# Substitutions in an antibody Fv against the anti-sigma F factor antagonist

The target is the anti-sigma F factor antagonist from Bacillota, or a domain of it: MGEIVKVKDDMLKINLKGEIDHHIASIIKDEIDRYIEKHKIKNILFNFKDVSFMDSSGVGMIIGRYKKLQKTGGKIGVIYLTPQVKKIFDISGLLNIVNCFRDEREAIEKL

The starting antibody Fv, numbered sequentially along each chain: VH: QVQLVQSGAEVKKPGASVKVSCKAFGYNFSISSTHWVRQAPGQGLEWVGWILILGDLTNYAQKFQGRVTMTRDTSISTAYMELSRLRSDDTAVYYCARRSASGSGLAIWGQGTMVTVSS VL: DIQMTQSPSSVSASVGDRVTIACRASESYYNRLNWYQQRPGKAPQLLIYAITKLLSGVPSRFSGSGSGTDFTLTINSLQPEDFATYYCQQSYGGPSTFGGGTKLEIK

Predicted complex (target, then binder):
């Protein structure tokens, strides 16, 4: 559910879509992990433009990727948080571990 | 009503450990975070660390690395901070705090727990 | 870790004055600068988050501004209840840090 695009040699962009529930979070997790192993990905950018909802499974998916990237000093960025998803980011504490950007260009430059 | 209630004051000797609790009310503790901040008498605020409850992920300020442990018990909606090998300059009020749903700041604070370390 | 330098360390002012408090970060970062008020013997209270946004219930005489590494808290028309210590805080990335504080004394 969504698109994964390699940007630069070591950054993945994840264009998320719809509602991020336990099923979707599991699929995204597995795909990201496959790319990390195969391509030595350092940084991940999540695009939430088309995401209407995310539950605790989505939170856990992002935390798990953060833990994985910490081993190489990698960072997570996010763009286009919707109001509903931003509430989950605020209360879950994900903003402690991700970097928010205005758009993809800023994220690519500064992540 | 969102509220954080901390355990009571502690008096400890140098070399001992202290474990402060922070019980949460009125929100979903399981998908939240808890920050710990201390303040020595007459001094400013000092961030100690945070715990992301869902993932049991912690991050500690460098000066506390190796001496602080943050844990939680989701069954009773309680976060804990344990500080070991106490010394006199660990005397402080220790606060727990959490983010608001509408922002990235620490909007909700516990009442504070005074920890006194003296010979 | 980002270091936060806050100035002045203390200021005396009269009721009705305009007061500004500065906070400087060691590195540029994005929209995660918060301001807190702490009255003697009380826990800190969040005033402003995301540089400029007032928390609900905070009087409009408080305002925040800044960008890059330089940030300012302004109190227009100081009131007696504004006697307190004020802290900035960055919360970008992993660790969080507070400024050293500014004690506001009302003459």
């Amino acid at each position: 559910m969504g698109e994964i695009v390699k940007v630069k040699d070591d950054m993945l962009k994840i264009n998320l879509k719809g509602e991020i529930d336990h099923h979707i979070a599991s699929i995204i997790k597995d795909e990201i992990d496959r790319y990390i192993e195969k391509h030595k990905i350092k940084n991940i950018l999540f695009n939430f433009k088309d995401v209407s909802f995310m539950d605790s499974s989505g939170v856990g998916m992002i935390i798990g990727r953060y833990k994985k990237l910490q081993k190489t000093g990698g960072k997570i960025g996010v763009i286009y948080l919707t109001p509903q998803v931003k509430k989950i980011f605020d209360i879950s504490g994900l903003l402690n571990i991700v970097n928010c950007f205005r758009d993809e260009r800023e994220a690519i430059e500064k992540l | 009503q969102v509220q954080l209630v901390q355990s009571g004051a502690e008096v400890k000797k140098p070399g001992a450990s202290v474990k402060v609790s922070c019980k949460a009310f009125g929100y979903n503790f399981s998908i939240s975070s808890t920050h710990w901040v201390r303040q020595a008498p007459g001094q400013g605020l000092e961030w100690v660390g945070w715990i992301l409850i869902l993932g049991d992920l912690t991050n500690y300020a460098q000066k506390f690395q190796g001496r602080v442990t943050m844990t939680r018990d989701t069954s009773i909606s309680t976060a804990y901070m344990e500080l070991s090998r106490l010394r006199s300059d660990d005397t402080a009020v220790y606060y727990c705090a959490r983010r608001s749903a509408s922002g990235s700041g620490l909007a909700i604070w516990g009442q504070g727990t005074m920890v006194t370390v003296s010979s | 870790d980002i270091q936060m330098t806050q100035s002045p360390s203390s200021v005396s002012a009269s009721v009705g004055d305009r007061v500004t408090i500065a906070c400087r970060a060691s590195e540029s970062y994005y929209n995660r600068l918060n301001w807190y008020q702490q009255r003697p013997g009380k826990a800190p209270q969040l005033l402003i988050y995301a540089i400029t946004k007032l928390l609900s219930g905070v009087p409009s005489r408080f305002s925040g501004s800044g960008s890059g590494t330089d940030f300012t808290l302004t109190i227009n028309s100081l009131q007696p209840e504004d006697f307190a210590t004020y802290y900035c805080q960055q919360s970008y990335g992993g660790p969080s840090t507070f400024g050293g504080g500014t004690k506001l004394e009302i003459k």

Every structure and binding effect here is inferred by computation rather than observed.

Step 1. We begin with heavy Gly103Lys, in CDR-H3. For this variant, we'd expect binding to be far weaker than that of the starting design, our first running best. The glycine backbone hydrogen-bonds to target Asp90, and a lysine might seem a natural partner for that acid. Yet the variant cannot be placed reliably on the target, so there are no contacts to explain the loss. Glycine stays.

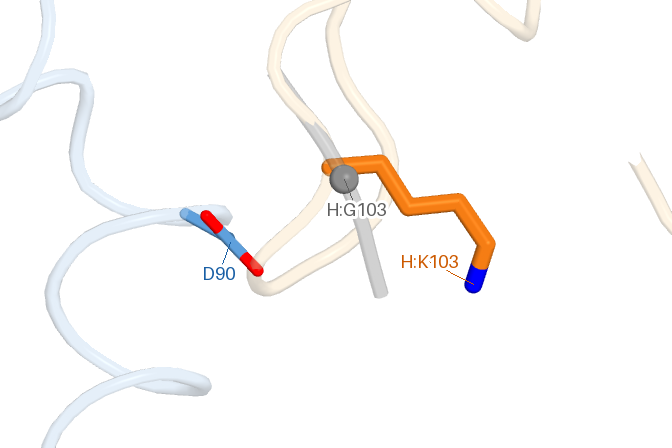
Heavy Gly103Lys is laid onto the earlier design's pose, with the old residue in gray, the new side chain in orange and target Asp90 in blue. Throughout, dashed lines are the polar contacts of just the one model drawn; the discussion ignores those that don't recur across predictions.

Step 2. With light Gly94Thr, in CDR-L3, engagement with the target likely fades sharply. The glycine makes a backbone-to-backbone hydrogen bond with target Asn96, while the variant has no dependable binding pose. A branched side chain may obstruct so close an approach of two backbones. We keep the glycine.

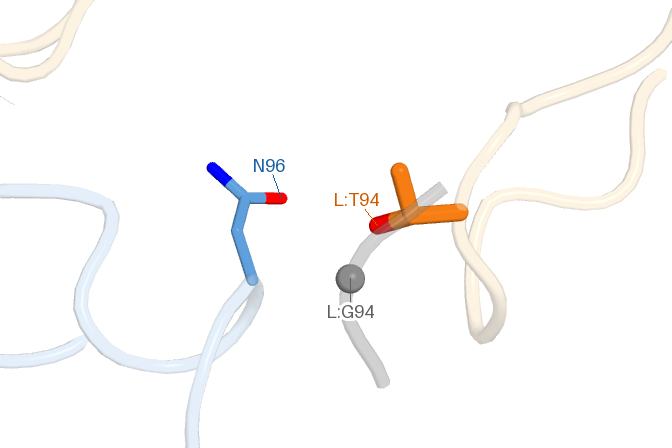
Light Gly94Thr is shown with target Asn96.

Step 3. Carrying heavy Ser102Gly, in CDR-H3, the binder is predicted to form a stronger interaction than the running best does. The serine only grazes target Lys86 and Asp90, and the glycine grazes Asp90 alone, so the contacts say little. Perhaps glycine's backbone freedom helps the loop settle against this helix. This becomes the running best.

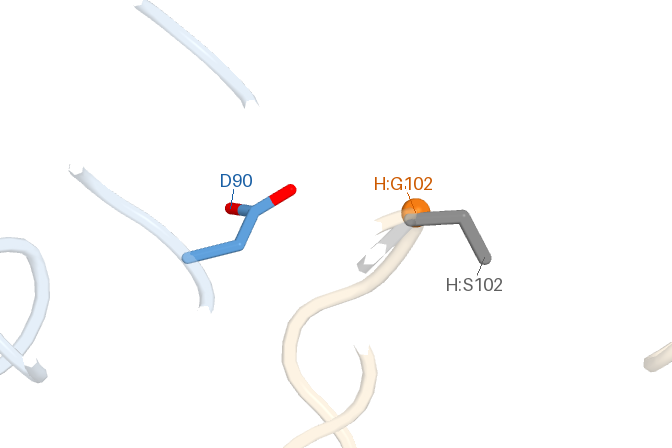
Heavy Ser102Gly is shown with target Asp90.

Step 4. For heavy Leu52Ile + Gly103Arg, we'd expect stronger binding than the running best's. In CDR-H2, isoleucine keeps leucine's packing against target Gly93 and Ile97 but gives up Ile63. Heavy Gly103 only brushes target Asp90 in the running best, and arginine restores the backbone hydrogen bond there. Light Tyr92 also gains a bond to the backbone of target Cys100. We cannot divide the credit, and both substitutions carry forward.

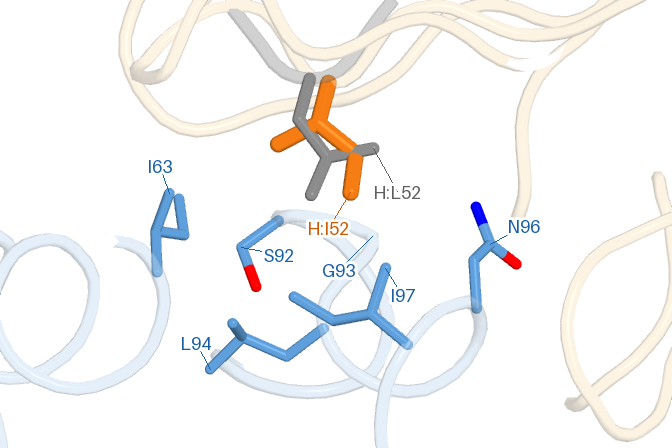
Heavy Leu52Ile is shown with target residues including Ile63, Gly93 and Ile97.

Step 5. The heavy Ser32Gly + Ser33Ala variant, altered in CDR-H1, likely engages the target far more weakly. Heavy Ser32 lightly touches target Ile91 and Ser92, and heavy Ser33 bonds backbone to backbone with Ile91. With both replaced, no convincing pose emerges. Alanine could in principle make the same bond, so the serines may help shape the loop. Both stay.

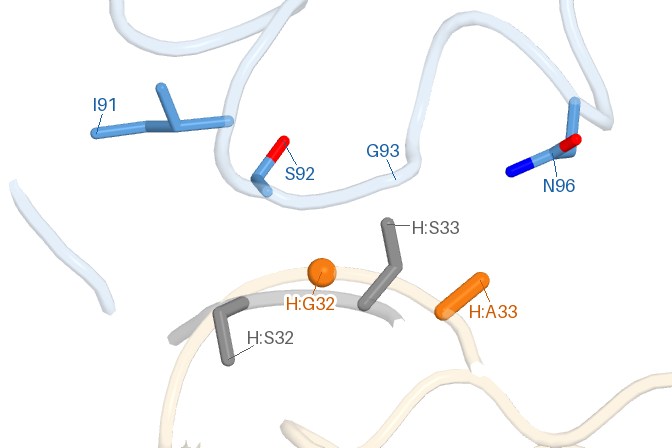
Heavy Ser32Gly + Ser33Ala is shown with target Ile91, Ser92, Gly93 and Asn96.

Step 6. With heavy Gly55Ala, in CDR-H2, the binder's modelled interaction is weaker than the running best's. Alanine rests against target Ile63, but glycine's backbone hydrogen bond to target Lys67 is gone. Elsewhere, heavy Leu57 leaves target Ile97 and light Tyr92 loses its bond to target Cys100, while light Tyr30 meets target Lys110. The added packing probably fails to repay the lost hydrogen bonds. Glycine stays.

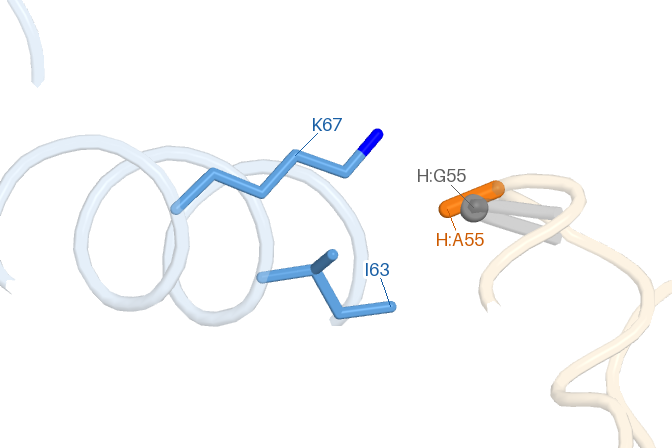
Heavy Gly55Ala is shown with target Ile63 and Lys67.

Step 7. For heavy Arg103Val + light Tyr92Pro, we'd expect binding to be far stronger than the running best's. Valine keeps the backbone hydrogen bond to target Asp90, so that bond needs no positive side chain. In CDR-L3, tyrosine's packing against target Asn99 and its bond to Cys100 give way to proline's faint contact with Leu95 and Asn96. These contacts do not explain the gain, though both new residues restrict the backbone and might steady their loops. The pair carries forward.

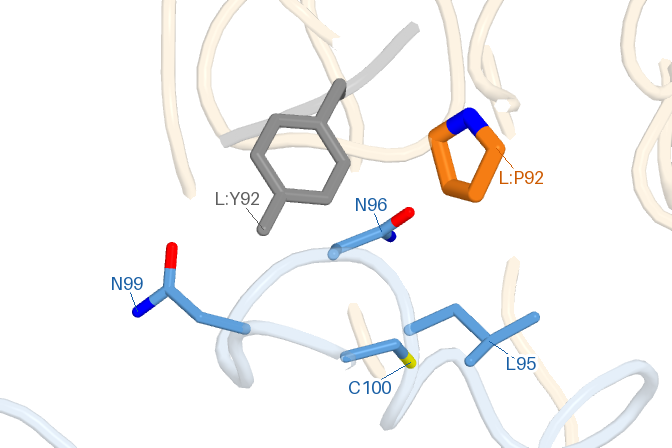
Light Tyr92Pro is shown with target Leu95, Asn96, Asn99 and Cys100.

Step 8. With heavy Trp50Leu + light Pro92Lys, engagement likely falls steeply. The broad tryptophan ring in CDR-H2 covers target Asn96 and Ile97, whereas leucine reaches only Asn96. The lysine merely skims target Leu95. Heavy Leu54 also loses target Ile63, and new contacts with target Ile91 and Asn96 do not compensate. Reduced hydrophobic coverage is a plausible cause, though either substitution could be responsible. Neither is kept.

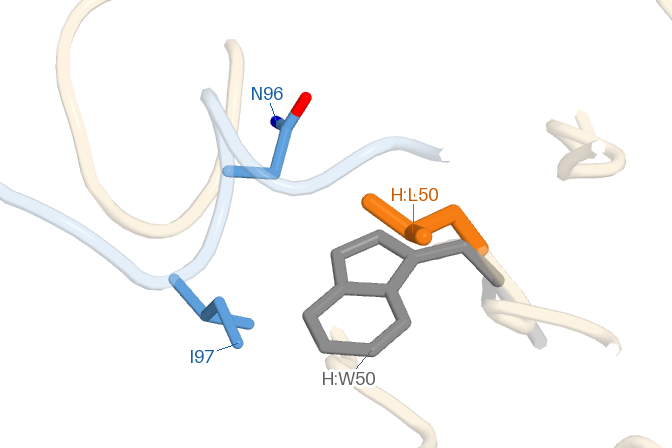
Heavy Trp50Leu is shown with target Asn96 and Ile97.

Step 9. Carrying heavy Leu54Val, in CDR-H2, the binder forms a far weaker predicted interaction than the running best. Both side chains lie against target Val59 and Ile63, and heavy Leu57 and light Tyr30 even gain packing. However, heavy Arg99 loses its packing against target Asp90, and heavy Val103 loses its hydrogen bond there. The shorter valine may shift the whole binder at CDR-H3's expense. We keep leucine.

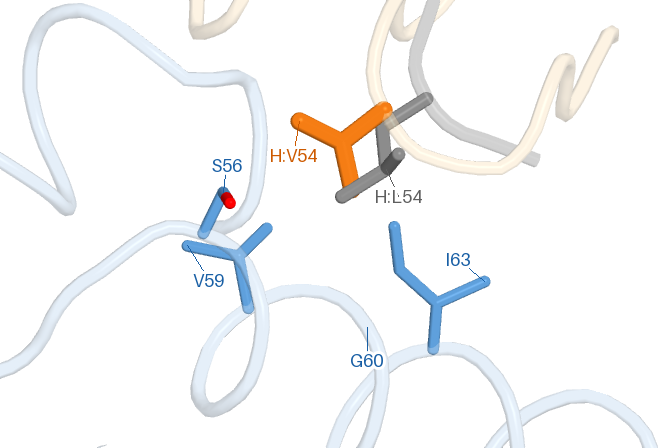
Heavy Leu54Val is shown with target Ser56, Val59, Gly60 and Ile63.

Step 10. For heavy Ser104Met, in CDR-H3, we'd expect weaker binding than the running best's. Serine sits just within reach of target Lys86, Asp90 and Leu95, while methionine makes no lasting contact. A small polar residue may suit this partly charged edge better than a long hydrophobic one. Serine stays.

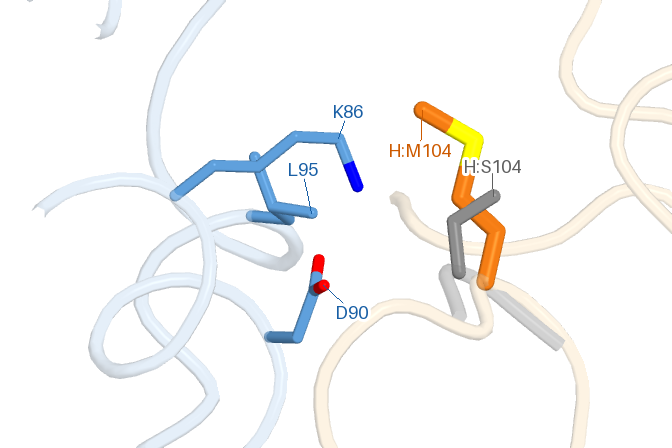
Heavy Ser104Met is shown with target Lys86, Asp90 and Leu95.

Step 11. With heavy Ile31Pro, in CDR-H1, the hold on the target likely weakens greatly. Isoleucine lightly touches target Ser56, Ile91 and Ser92, and proline has no steady partner. Heavy Ser32 and Ser33 find new contacts, but Ser33 loses its backbone bond to target Ile91, and heavy Arg99 loses its packing against target Asp90 and its bond to Asn96. Proline's ring probably reshapes the loop, so isoleucine stays.

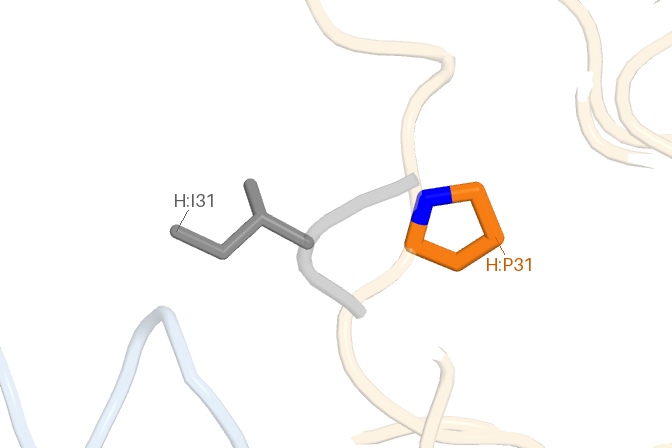
Heavy Ile31Pro is shown with the old binder laid onto the new pose and no target residue near enough to draw.

Step 12. Carrying heavy Val103Glu + light Pro92Ile, the binder is computed to interact far more weakly than the running best. Glutamate loses valine's backbone bond to target Asp90, and isoleucine lacks even proline's faint contacts, although heavy Ile31 gains a backbone bond to target Ser92. Repulsion between the two acids is a reasonable guess, but removing the proline may matter too. The running best is unchanged.

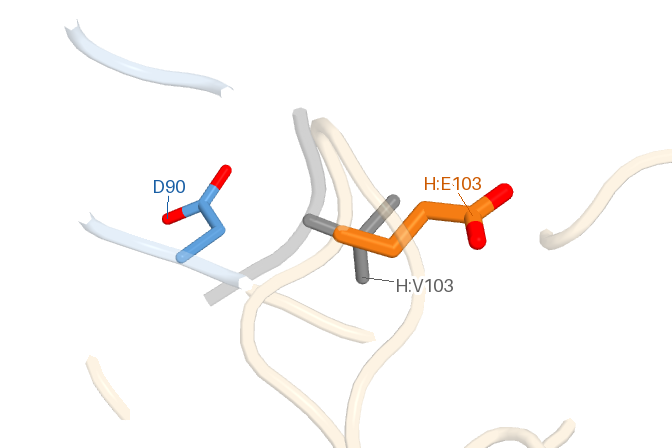
Heavy Val103Glu is shown with target Asp90.

Step 13. For light Gly93Pro, in CDR-L3, we'd expect binding to be stronger than the running best's. Glycine only brushes target Leu95 and Asn96, whereas the proline ring nestles against Ile97, Val98 and Asn99, where a target helix leads into a strand. It probably supplies useful nonpolar surface and may also stiffen the loop. This becomes the running best.

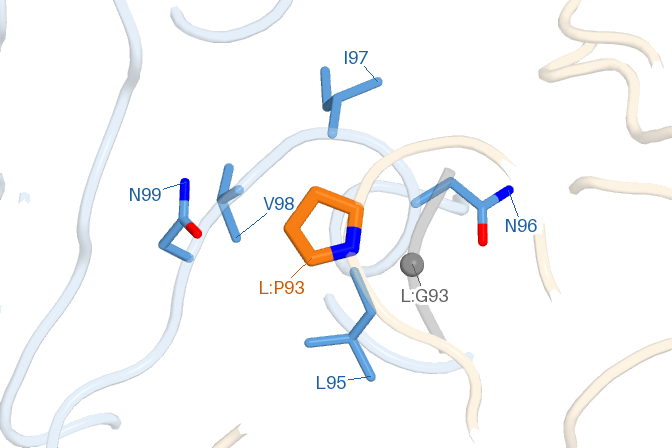
Light Gly93Pro is shown with target Leu95 through Asn99.

Step 14. The heavy Thr34Ile + Arg99Ala variant's engagement likely remains about steady. Heavy position 34, in CDR-H1, makes no lasting contact either way. In CDR-H3, arginine lies against target Asp90 and Leu95 and hydrogen-bonds to Asn96, while alanine only grazes Asp90 and Ile91. Either the arginine contributes less than its contacts suggest, or the isoleucine offsets its loss. The pair is not carried forward.

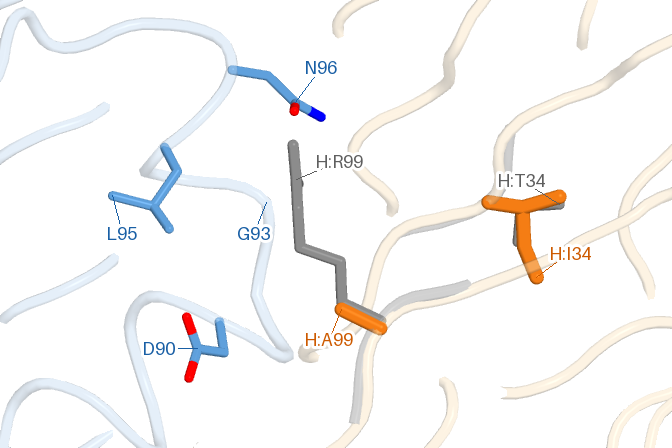
Heavy Thr34Ile + Arg99Ala is shown with target Asp90, Gly93, Leu95 and Asn96.

Step 15. With heavy Gly55Gln, the binder's predicted interaction roughly matches the running best's. Like glycine, glutamine hydrogen-bonds to target Lys67, and it adds packing against Ile63 and a bond to the backbone of Gly60. Heavy Leu57 loses target Ile97, as it does with alanine in step 6. That comparison suggests that hydrogen bonding to this helix matters more here than small size. Glycine stays.

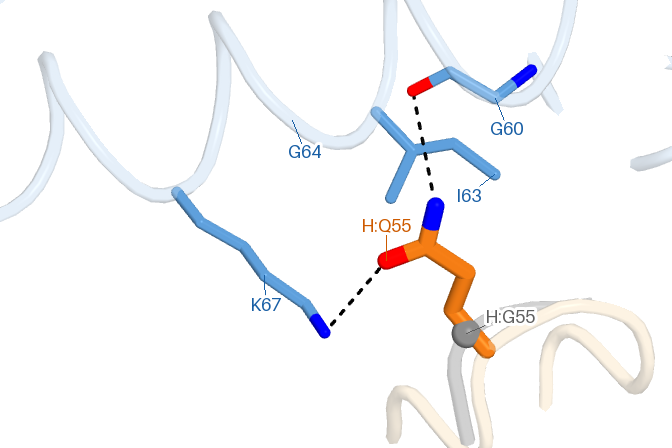
Heavy Gly55Gln is shown with target Gly60, Ile63, Gly64 and Lys67.

The overall best comes from step 13 and is predicted to bind far more strongly than the start. It carries heavy Leu52Ile + Ser102Gly + Gly103Val and light Tyr92Pro + Gly93Pro, and its interface is modelled with confidence.

Its sequence: VH: QVQLVQSGAEVKKPGASVKVSCKAFGYNFSISSTHWVRQAPGQGLEWVGWIIILGDLTNYAQKFQGRVTMTRDTSISTAYMELSRLRSDDTAVYYCARRSAGVSGLAIWGQGTMVTVSS VL: DIQMTQSPSSVSASVGDRVTIACRASESYYNRLNWYQQRPGKAPQLLIYAITKLLSGVPSRFSGSGSGTDFTLTINSLQPEDFATYYCQQSPPGPSTFGGGTKLEIK

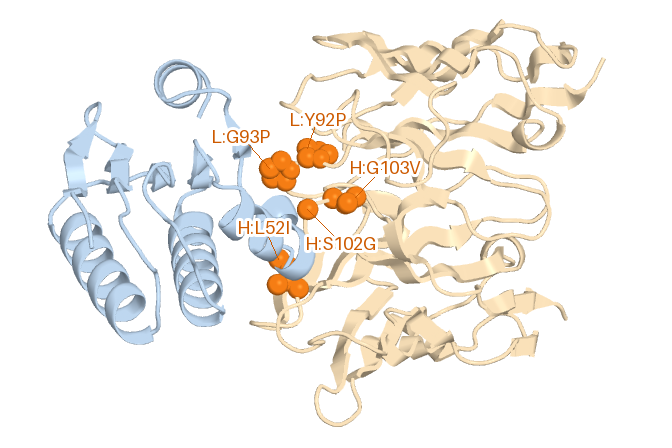
The final complex shows the target in pale blue and the binder in pale orange, with side chains that differ from the start as orange spheres.

So what does this target want? The predictions favor hydrophobic coverage from CDR-H2: a broad aromatic at heavy 50 over target Asn96 and Ile97, and aliphatic side chains at heavy 52, 54 and 57 across target Val59, Ile63, Tyr66 and Ile97. Heavy 55 does best when it can hydrogen-bond to target Lys67.

Around that patch, they favor loops that offer backbone hydrogen bonds: heavy Ser33 to target Ile91, heavy Gly102 and Val103 to target Asp90, and light Gly94 to target Asn96. Glycine at heavy 102 and proline at light 93 each help as single substitutions, while heavy Val103 and light Pro92 are supported only as a pair.

The predictions argue against proline at heavy 31, valine at heavy 54, alanine at heavy 55, lysine at heavy 103, methionine at heavy 104 and threonine at light 94. On the evidence of paired substitutions alone, they also discourage replacing the serines at heavy 32 and 33, shrinking heavy Trp50, or placing an acid at heavy 103 beside target Asp90.